A phenylalanine with two leucines and two glutamates for near neighbours marks one loop of the antibiotic biosynthesis monooxygenase from Sphingobacterium. That loop and the surface beside it were the site for a 91-residue minibinder, which met them mainly with its first strand and third helix. Every structure and every effect on binding described here came from computation, not experiment.

The target: MKIITRIWHGITKKEDADAYLNYLFDTGIKDYRSIKGNLSTKVLRRIDHDICHFMAITEWDSVNSIQEFAGETFEKARYYKEDKKYLLEFEEYVTHFETYVID

The starting binder: SSAAFAAFLGPLGRRVFNLGDFALELSEAEAPNSFRAVIGRDGKPVQEDSIRASTAEEFYRQVKEILARFEGVSARRKRLLARIFDLFARQ

Structure prediction before any mutation:
């Protein structure tokens, strides 16, 4: 099974860090985990002065499973209605990687 | 080269920043060390600038100057974006 890692980045104001994390749990994270081919979901954040960095690191069993989340052009980031309320920078295309697990 | 451009703007050679009612799009241009900065509203450009830079620091310094003179964005948002630009310039 070829595991594909999809990585998304986002940046908010520091003041919005908690609110945006909760928004992610209600939108993107909820939708990732609803798809059978989503093998794992991790959300990382790091506060740096007056901004907060976010990463969503997801693993998938196939491109087809990613397309169930992101649509046919799966390389595009999928944004929800209120993302623009929080995000200071929009990553329009996200990166995808072949994944090699080392035991 | 394309690899150098990717280092300034990430692996896809393009970054988009939220200016509130406007968006700032940074992208690679055709010539070496050449870039475009486009400020748009509702998907339509309202300002376009050309940037020539050989380092990320030089590139983002020019981006900060473009943003600083643009009217229609709050001073607070300009300061927040300038910090983000400084972080990207250190790459």
């Amino acid at each position: 099974m070829k595991i594909i890692t999809r990585i998304w980045h986002g940046i908010t104001k520091k003041e919005d860090a908690d609110a945006y994390l909760n928004y992610l749990f209600d939108t993107g994270i909820k939708d990732y985990r609803s798809i059978k081919g989503n093998l794992s979901t991790k959300v990382l954040r790091r506060i740096d002065h007056d901004i907060c960095h976010f990463m969503a690191i997801t693993e998938w069993d196939s491109v087809n499973s990613i397309q169930e989340f992101a649509g046919e052009t799966f390389e595009k980031a999928r944004y929800y209605k209120e993302d623009k309320k929080y995000l200071l920078e929009f990553e329009e295309y996200v990166t995808h990687f072949e994944t090699y697990v080392i035991d | 080269s394309s690899a150098a451009f990717a280092a300034f703007l990430g692996p896809l050679g393009r970054r988009v920043f939220n200016l509130g009612d406007f968006a700032l799009e940074l992208s690679e241009a055709e010539a070496p060390n050449s870039f475009r900065a486009v400020i748009g509203r509702d998907g339509k450009p309202v300002q376009e600038d050309s940037i020539r830079a050989s380092t990320a620091e030089e590139f983002y310094r020019q981006v900060k100057e473009i943003l600083a003179r643009f009217e229609g964005v709050s001073a607070r948002r300009k300061r927040l974006l300038a910090r983000i630009f400084d972080l990207f310039a250190r790459q």

Each mutant carried one replacement and was compared with the baseline, meaning the best design up to that point.

## N18I

The binder's N18, on the first strand, hydrogen-bonded to the backbone of target K84 and L87, paired its own backbone with L88, and rested against L88 and F90. N18I appeared to impair predicted binding to the target.

The mutant could not be placed reliably on the site. An isoleucine side chain cannot form hydrogen bonds, so the replacement probably removed an anchor to the loop.

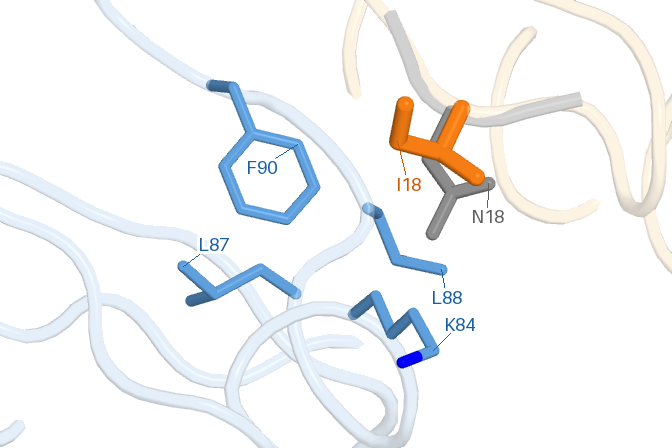
N18I, with the old side chain in gray, the new one in orange, and target K84, L87, L88 and F90 in blue. Here and below, any dashes link polar atoms that lie close in one sampled model; the discussion ignores those that don't recur across predictions.

## R77V

R77, on the binder's third helix, only grazed target L88. In silico, the R77V mutant's affinity declined relative to the baseline.

No dependable binding arrangement emerged, which such a light contact does little to explain. Valine branches close to the backbone and tends to suit helices poorly, so the cost may have been to the binder's own structure.

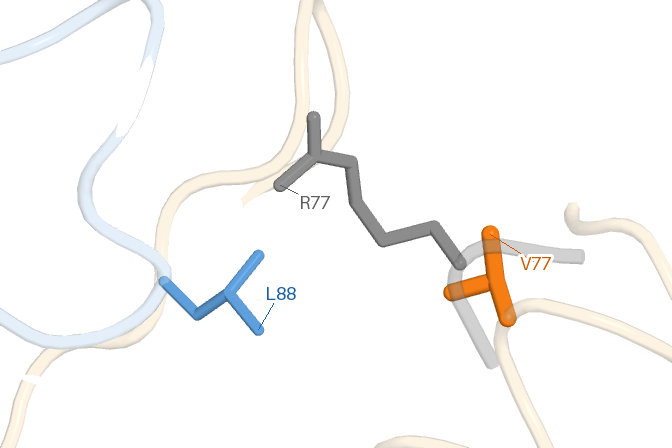
R77V beside target L88.

## L80R

One turn along that helix, L80 lay against target K13 and D50. The L80R change seemed to hurt modelled binding.

The binder's position became uncertain. Although arginine might have paired with D50, it also brought a long, positively charged side chain close to K13, likely a poor substitute for leucine's compact packing.

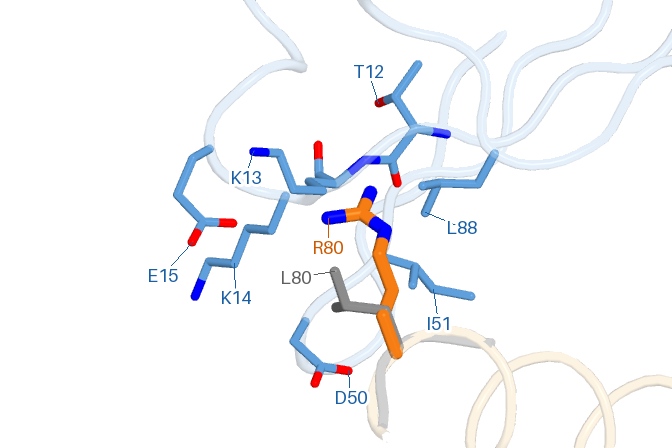
L80R laid onto the earlier design's pose, among target residues including K13, D50, I51 and L88.

## L81P

The binder's neighbouring L81 made only glancing contact with target L88. Consider L81P, which tended to worsen predicted binding.

This mutant also lacked a convincing placement. Proline has no backbone amide hydrogen to donate within a helix, and it probably distorted the segment that presented L80, R83 and I84 to the target.

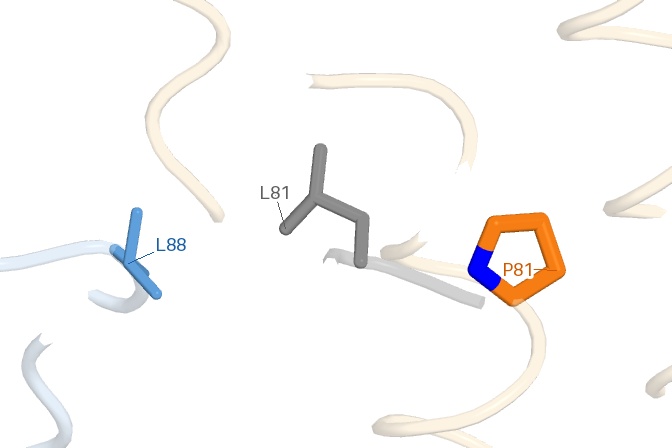
L81P laid onto the earlier design's pose, near target L88.

## R76H

R76, also on the third helix, formed a salt bridge with target E15 but sat near the like charge of K13. By the model's reckoning, the R76H mutant was about as good a binder as the baseline.

Histidine merely brushed K13. Losing an attraction and a repulsion together may have evened out, and the starting design remained the baseline.

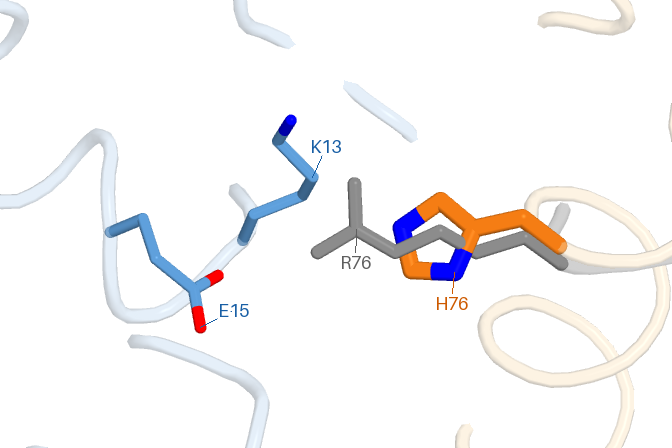
R76H with target K13 and E15.

## A23I

A23, on the binder's second strand, had no lasting contact with the target. It seemed that A23I, when placed in the baseline, was highly favorable to predicted binding.

The isoleucine packed against target F90, and elsewhere binder R15 gained a salt bridge with target E89. Isoleucine suits strands, and its larger hydrophobic side chain apparently reached an aromatic ring that alanine could not. A23I was carried forward.

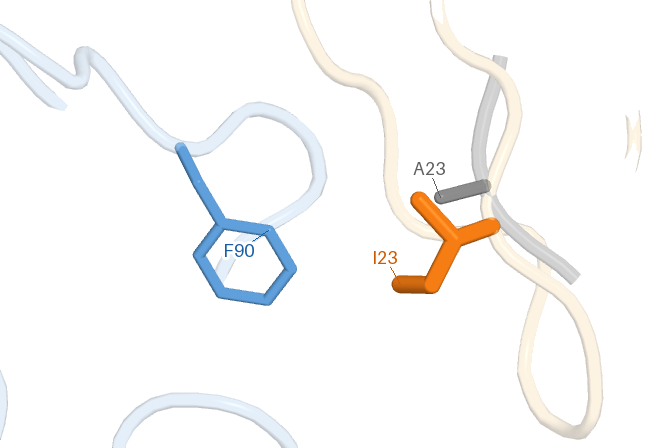
A23I beside target F90.

## R77I

This mutant put isoleucine in place of binder R77, which lightly touched target L88. R77I appeared to impair computed binding severely.

I77 made no persistent target contact, and binder I23 lost its packing against target F90. Isoleucine and valine both remove the charge and branch near the backbone, so either might have unsettled the helix or its seating within the binder. The local contacts alone did not explain a loss this large.

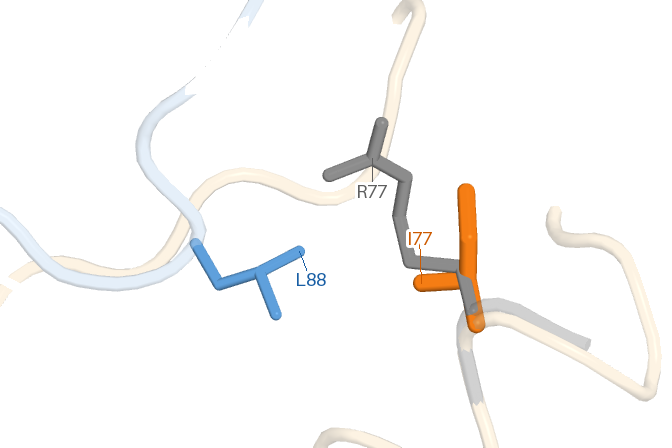
R77I near target L88.

## F88Y

The binder's F88, late in the third helix, leaned against target E89. In silico, the F88Y mutant's affinity improved over the baseline.

Tyrosine preserved that packing and added a hydrogen bond to E89. The likely benefit was its hydroxyl, which offered the carboxylate a partner without sacrificing the ring. F88Y joined A23I in the baseline.

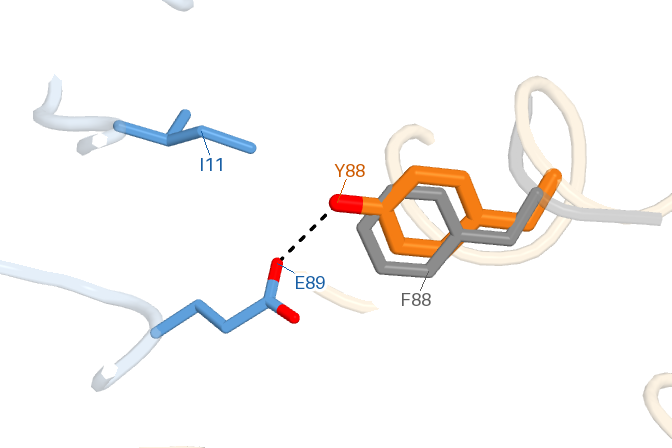
F88Y with target I11 and E89.

## L12G

L12, in the binder loop before the first strand, rested on target Y93. The L12G change seemed to do little to predicted binding and was not kept.

Glycine hardly reached Y93, and binder R14 and V16 both stopped packing against target E92. These contacts may have contributed little, or the added loop flexibility may have offset their loss.

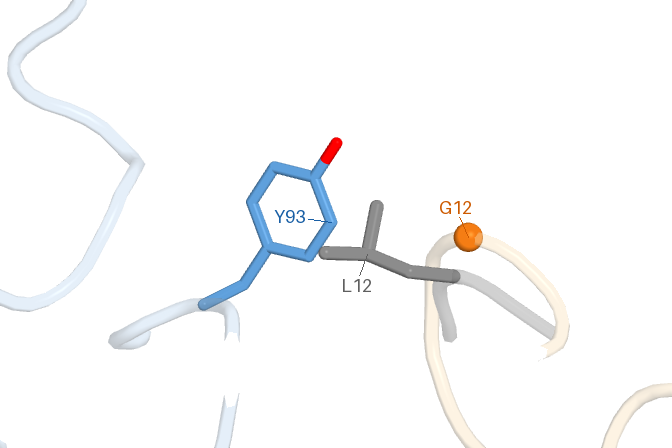
L12G near target Y93, with the old binder laid onto the new pose.

## R14F

On the first strand, R14 both packed against target E92 and formed a salt bridge with it. Consider R14F, which worsened modelled binding by a wide margin.

Phenylalanine kept only a faint contact with E92. Since L12G had shed the packing at little cost, the charge pairing was probably the more important part of what arginine supplied.

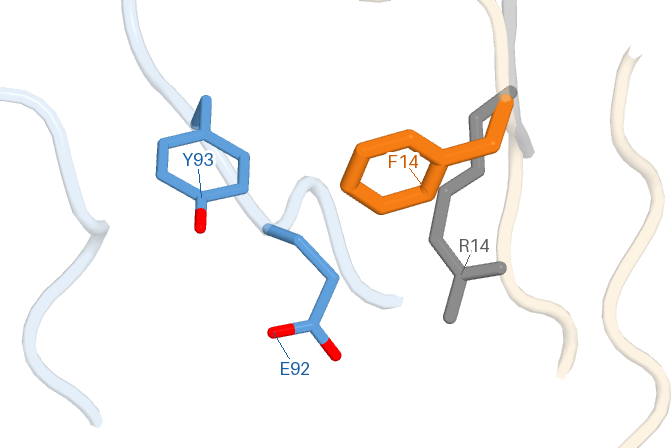
R14F with target E92 and Y93.

## R15Y

Next along the strand, R15 formed a salt bridge with target E89. By the model's reckoning, the R15Y mutant was a much weaker binder than the baseline.

Tyrosine found no stable partner on the target, and binder R14 lost its packing against target E92. A tyrosine had suited E89 from the helix, but from this position the glutamate seemed to call for a flexible, positively charged side chain.

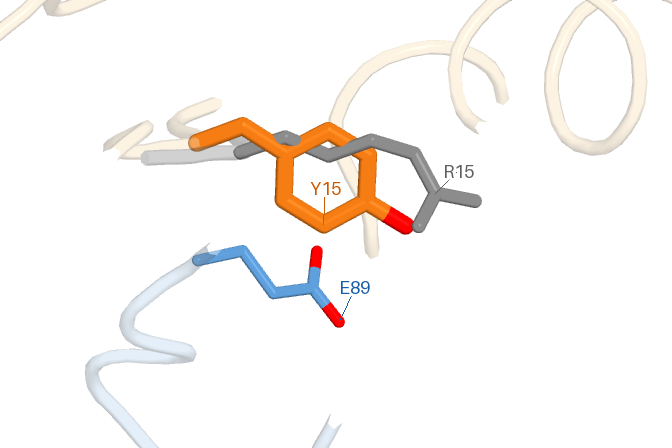
R15Y beside target E89.

## N18E

Here glutamate replaced binder N18, with its hydrogen bonds to the backbone of target K84, L87 and L88 and its packing against L88 and F90. It seemed that N18E, when placed in the baseline, was strongly unfavorable to predicted binding.

No trustworthy complex resulted. Glutamate is polar, but like isoleucine it lacks a side-chain donor for backbone carbonyls. Together, the two mutants suggested that the loop needed asparagine's amide.

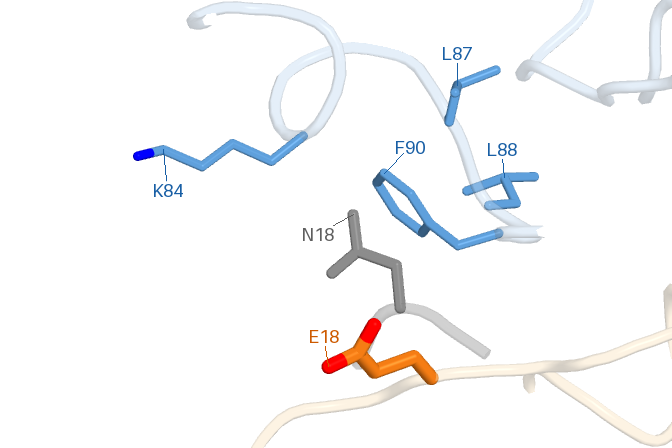
N18E among target K84, L87, L88 and F90.

## I84V

In the baseline, I84 on the third helix nestled against target I11 and L88. I84V appeared to have essentially no effect on computed binding.

Valine packed against target I11 and I51, while binder R83 gained a salt bridge with target D48 and a hydrogen bond to H49. The hydrophobic patch apparently accommodated a slightly smaller side chain through minor adjustments. The baseline kept I84.

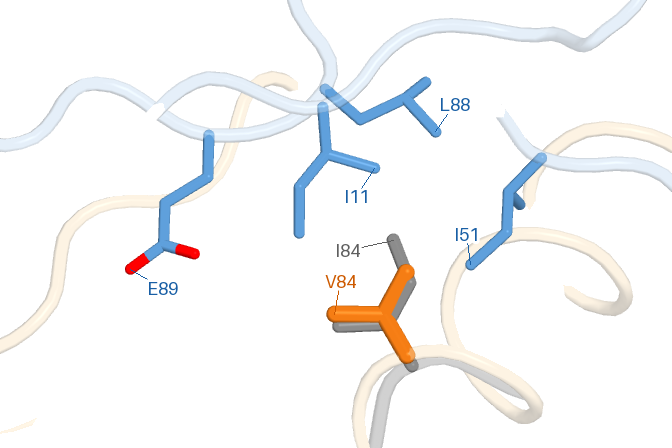
I84V with target I11, I51, L88 and E89.

## R76W

Tryptophan took the place of binder R76, which paired with target E15 while lying close to the positive K13. In silico, the R76W mutant's affinity was on par with the baseline.

The ring lay against K13. Binder L80 picked up packing with target L88, and R83 gained a salt bridge with target D48 and a hydrogen bond to H49. These additions may only have made up for the lost E15 pairing, and the replacement was not retained.

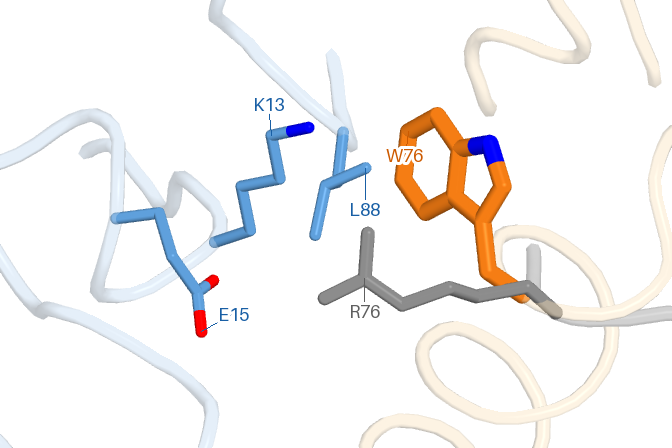
R76W with target K13, E15 and L88.

## R76E

This mutant reversed the charge of the same arginine, next to target K13 and E15. The R76E change seemed to help predicted binding.

Glutamate formed a salt bridge with K13, and binder L80 and L81 both gained packing against target L88. Histidine and tryptophan had only removed the repulsion from K13, whereas a negative charge plausibly turned it into an attraction. R76E entered the baseline.

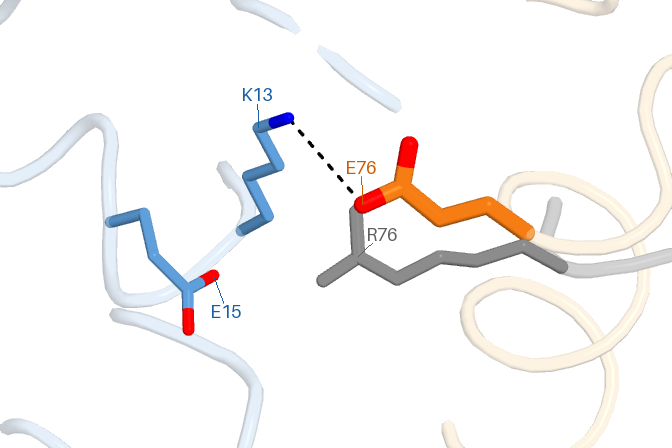
R76E with target K13 and E15.

## L87F

The binder's L87, on the third helix, skimmed target D48, I51 and H53. Consider L87F, which tended to leave modelled binding alone.

Phenylalanine settled against H53, and binder R83 gained packing with target I51. However, binder V16 lost its packing against target F90, as did binder L81 against target L88. The larger ring seemed to trade contacts in one place for contacts in another, so leucine stayed.

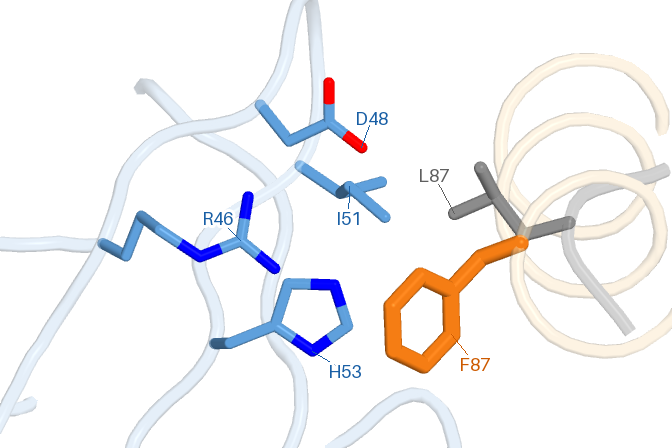
L87F among target R46, D48, I51 and H53.

## E76D

Binder E76, salt-bridged to target K13, was shortened by one methylene group. By the model's reckoning, the E76D mutant bound about as well as the baseline.

Aspartate held no consistent target contact, and binder L80 lost its packing against target L88. The salt bridge itself therefore looked dispensable, and a negative charge near K13 may have been enough. The baseline kept E76.

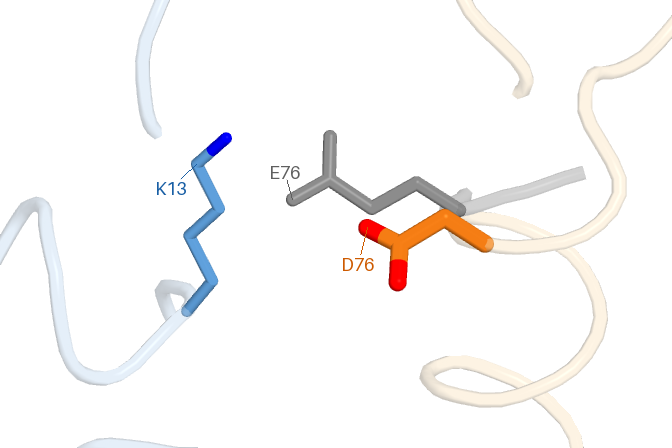
E76D near target K13.

## The resulting design

The best design combined A23I, R76E and F88Y, and its predicted binding was far better than that of the start. Its interface was modelled with confidence.

Its sequence: SSAAFAAFLGPLGRRVFNLGDFILELSEAEAPNSFRAVIGRDGKPVQEDSIRASTAEEFYRQVKEILARFEGVSAERKRLLARIFDLYARQ

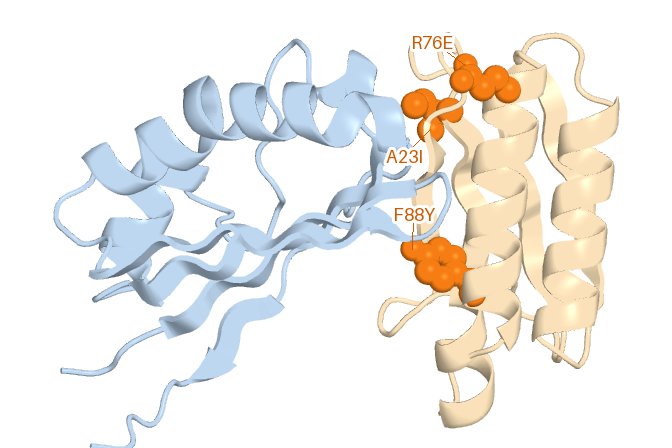
The whole final complex, with the target in pale blue, the binder in pale orange, and the side chains that differ from the start as orange spheres.

## What this target wants

Along the target's loop, the predictions favored a binder strand that paired backbone to backbone, V16 with target F90 and N18 with target L88. Asparagine was preferred at binder position 18, probably for its additional hydrogen bonds to the loop backbone. Around that anchor, they favored arginines at 14 and 15 for target E92 and E89, a hydrophobic side chain at 23 large enough to reach target F90, and a tyrosine at 88 to hydrogen-bond with target E89.

On the third helix, the favored design set hydrophobic L80, L81 and I84 against target L88, with I84 also covering I11 and I51, while binder R83 engaged target H49 and D50. An acidic residue did best at binder position 76, near target K13. Positions 12, 84 and 87 each tolerated the one change in size that was tried.

The predictions argued against replacing the binder's strand arginines with aromatics, giving up the amide at 18, or placing arginine at 80. They also disfavored proline at 81 and valine or isoleucine at 77, helix positions that mattered even when they scarcely met the target.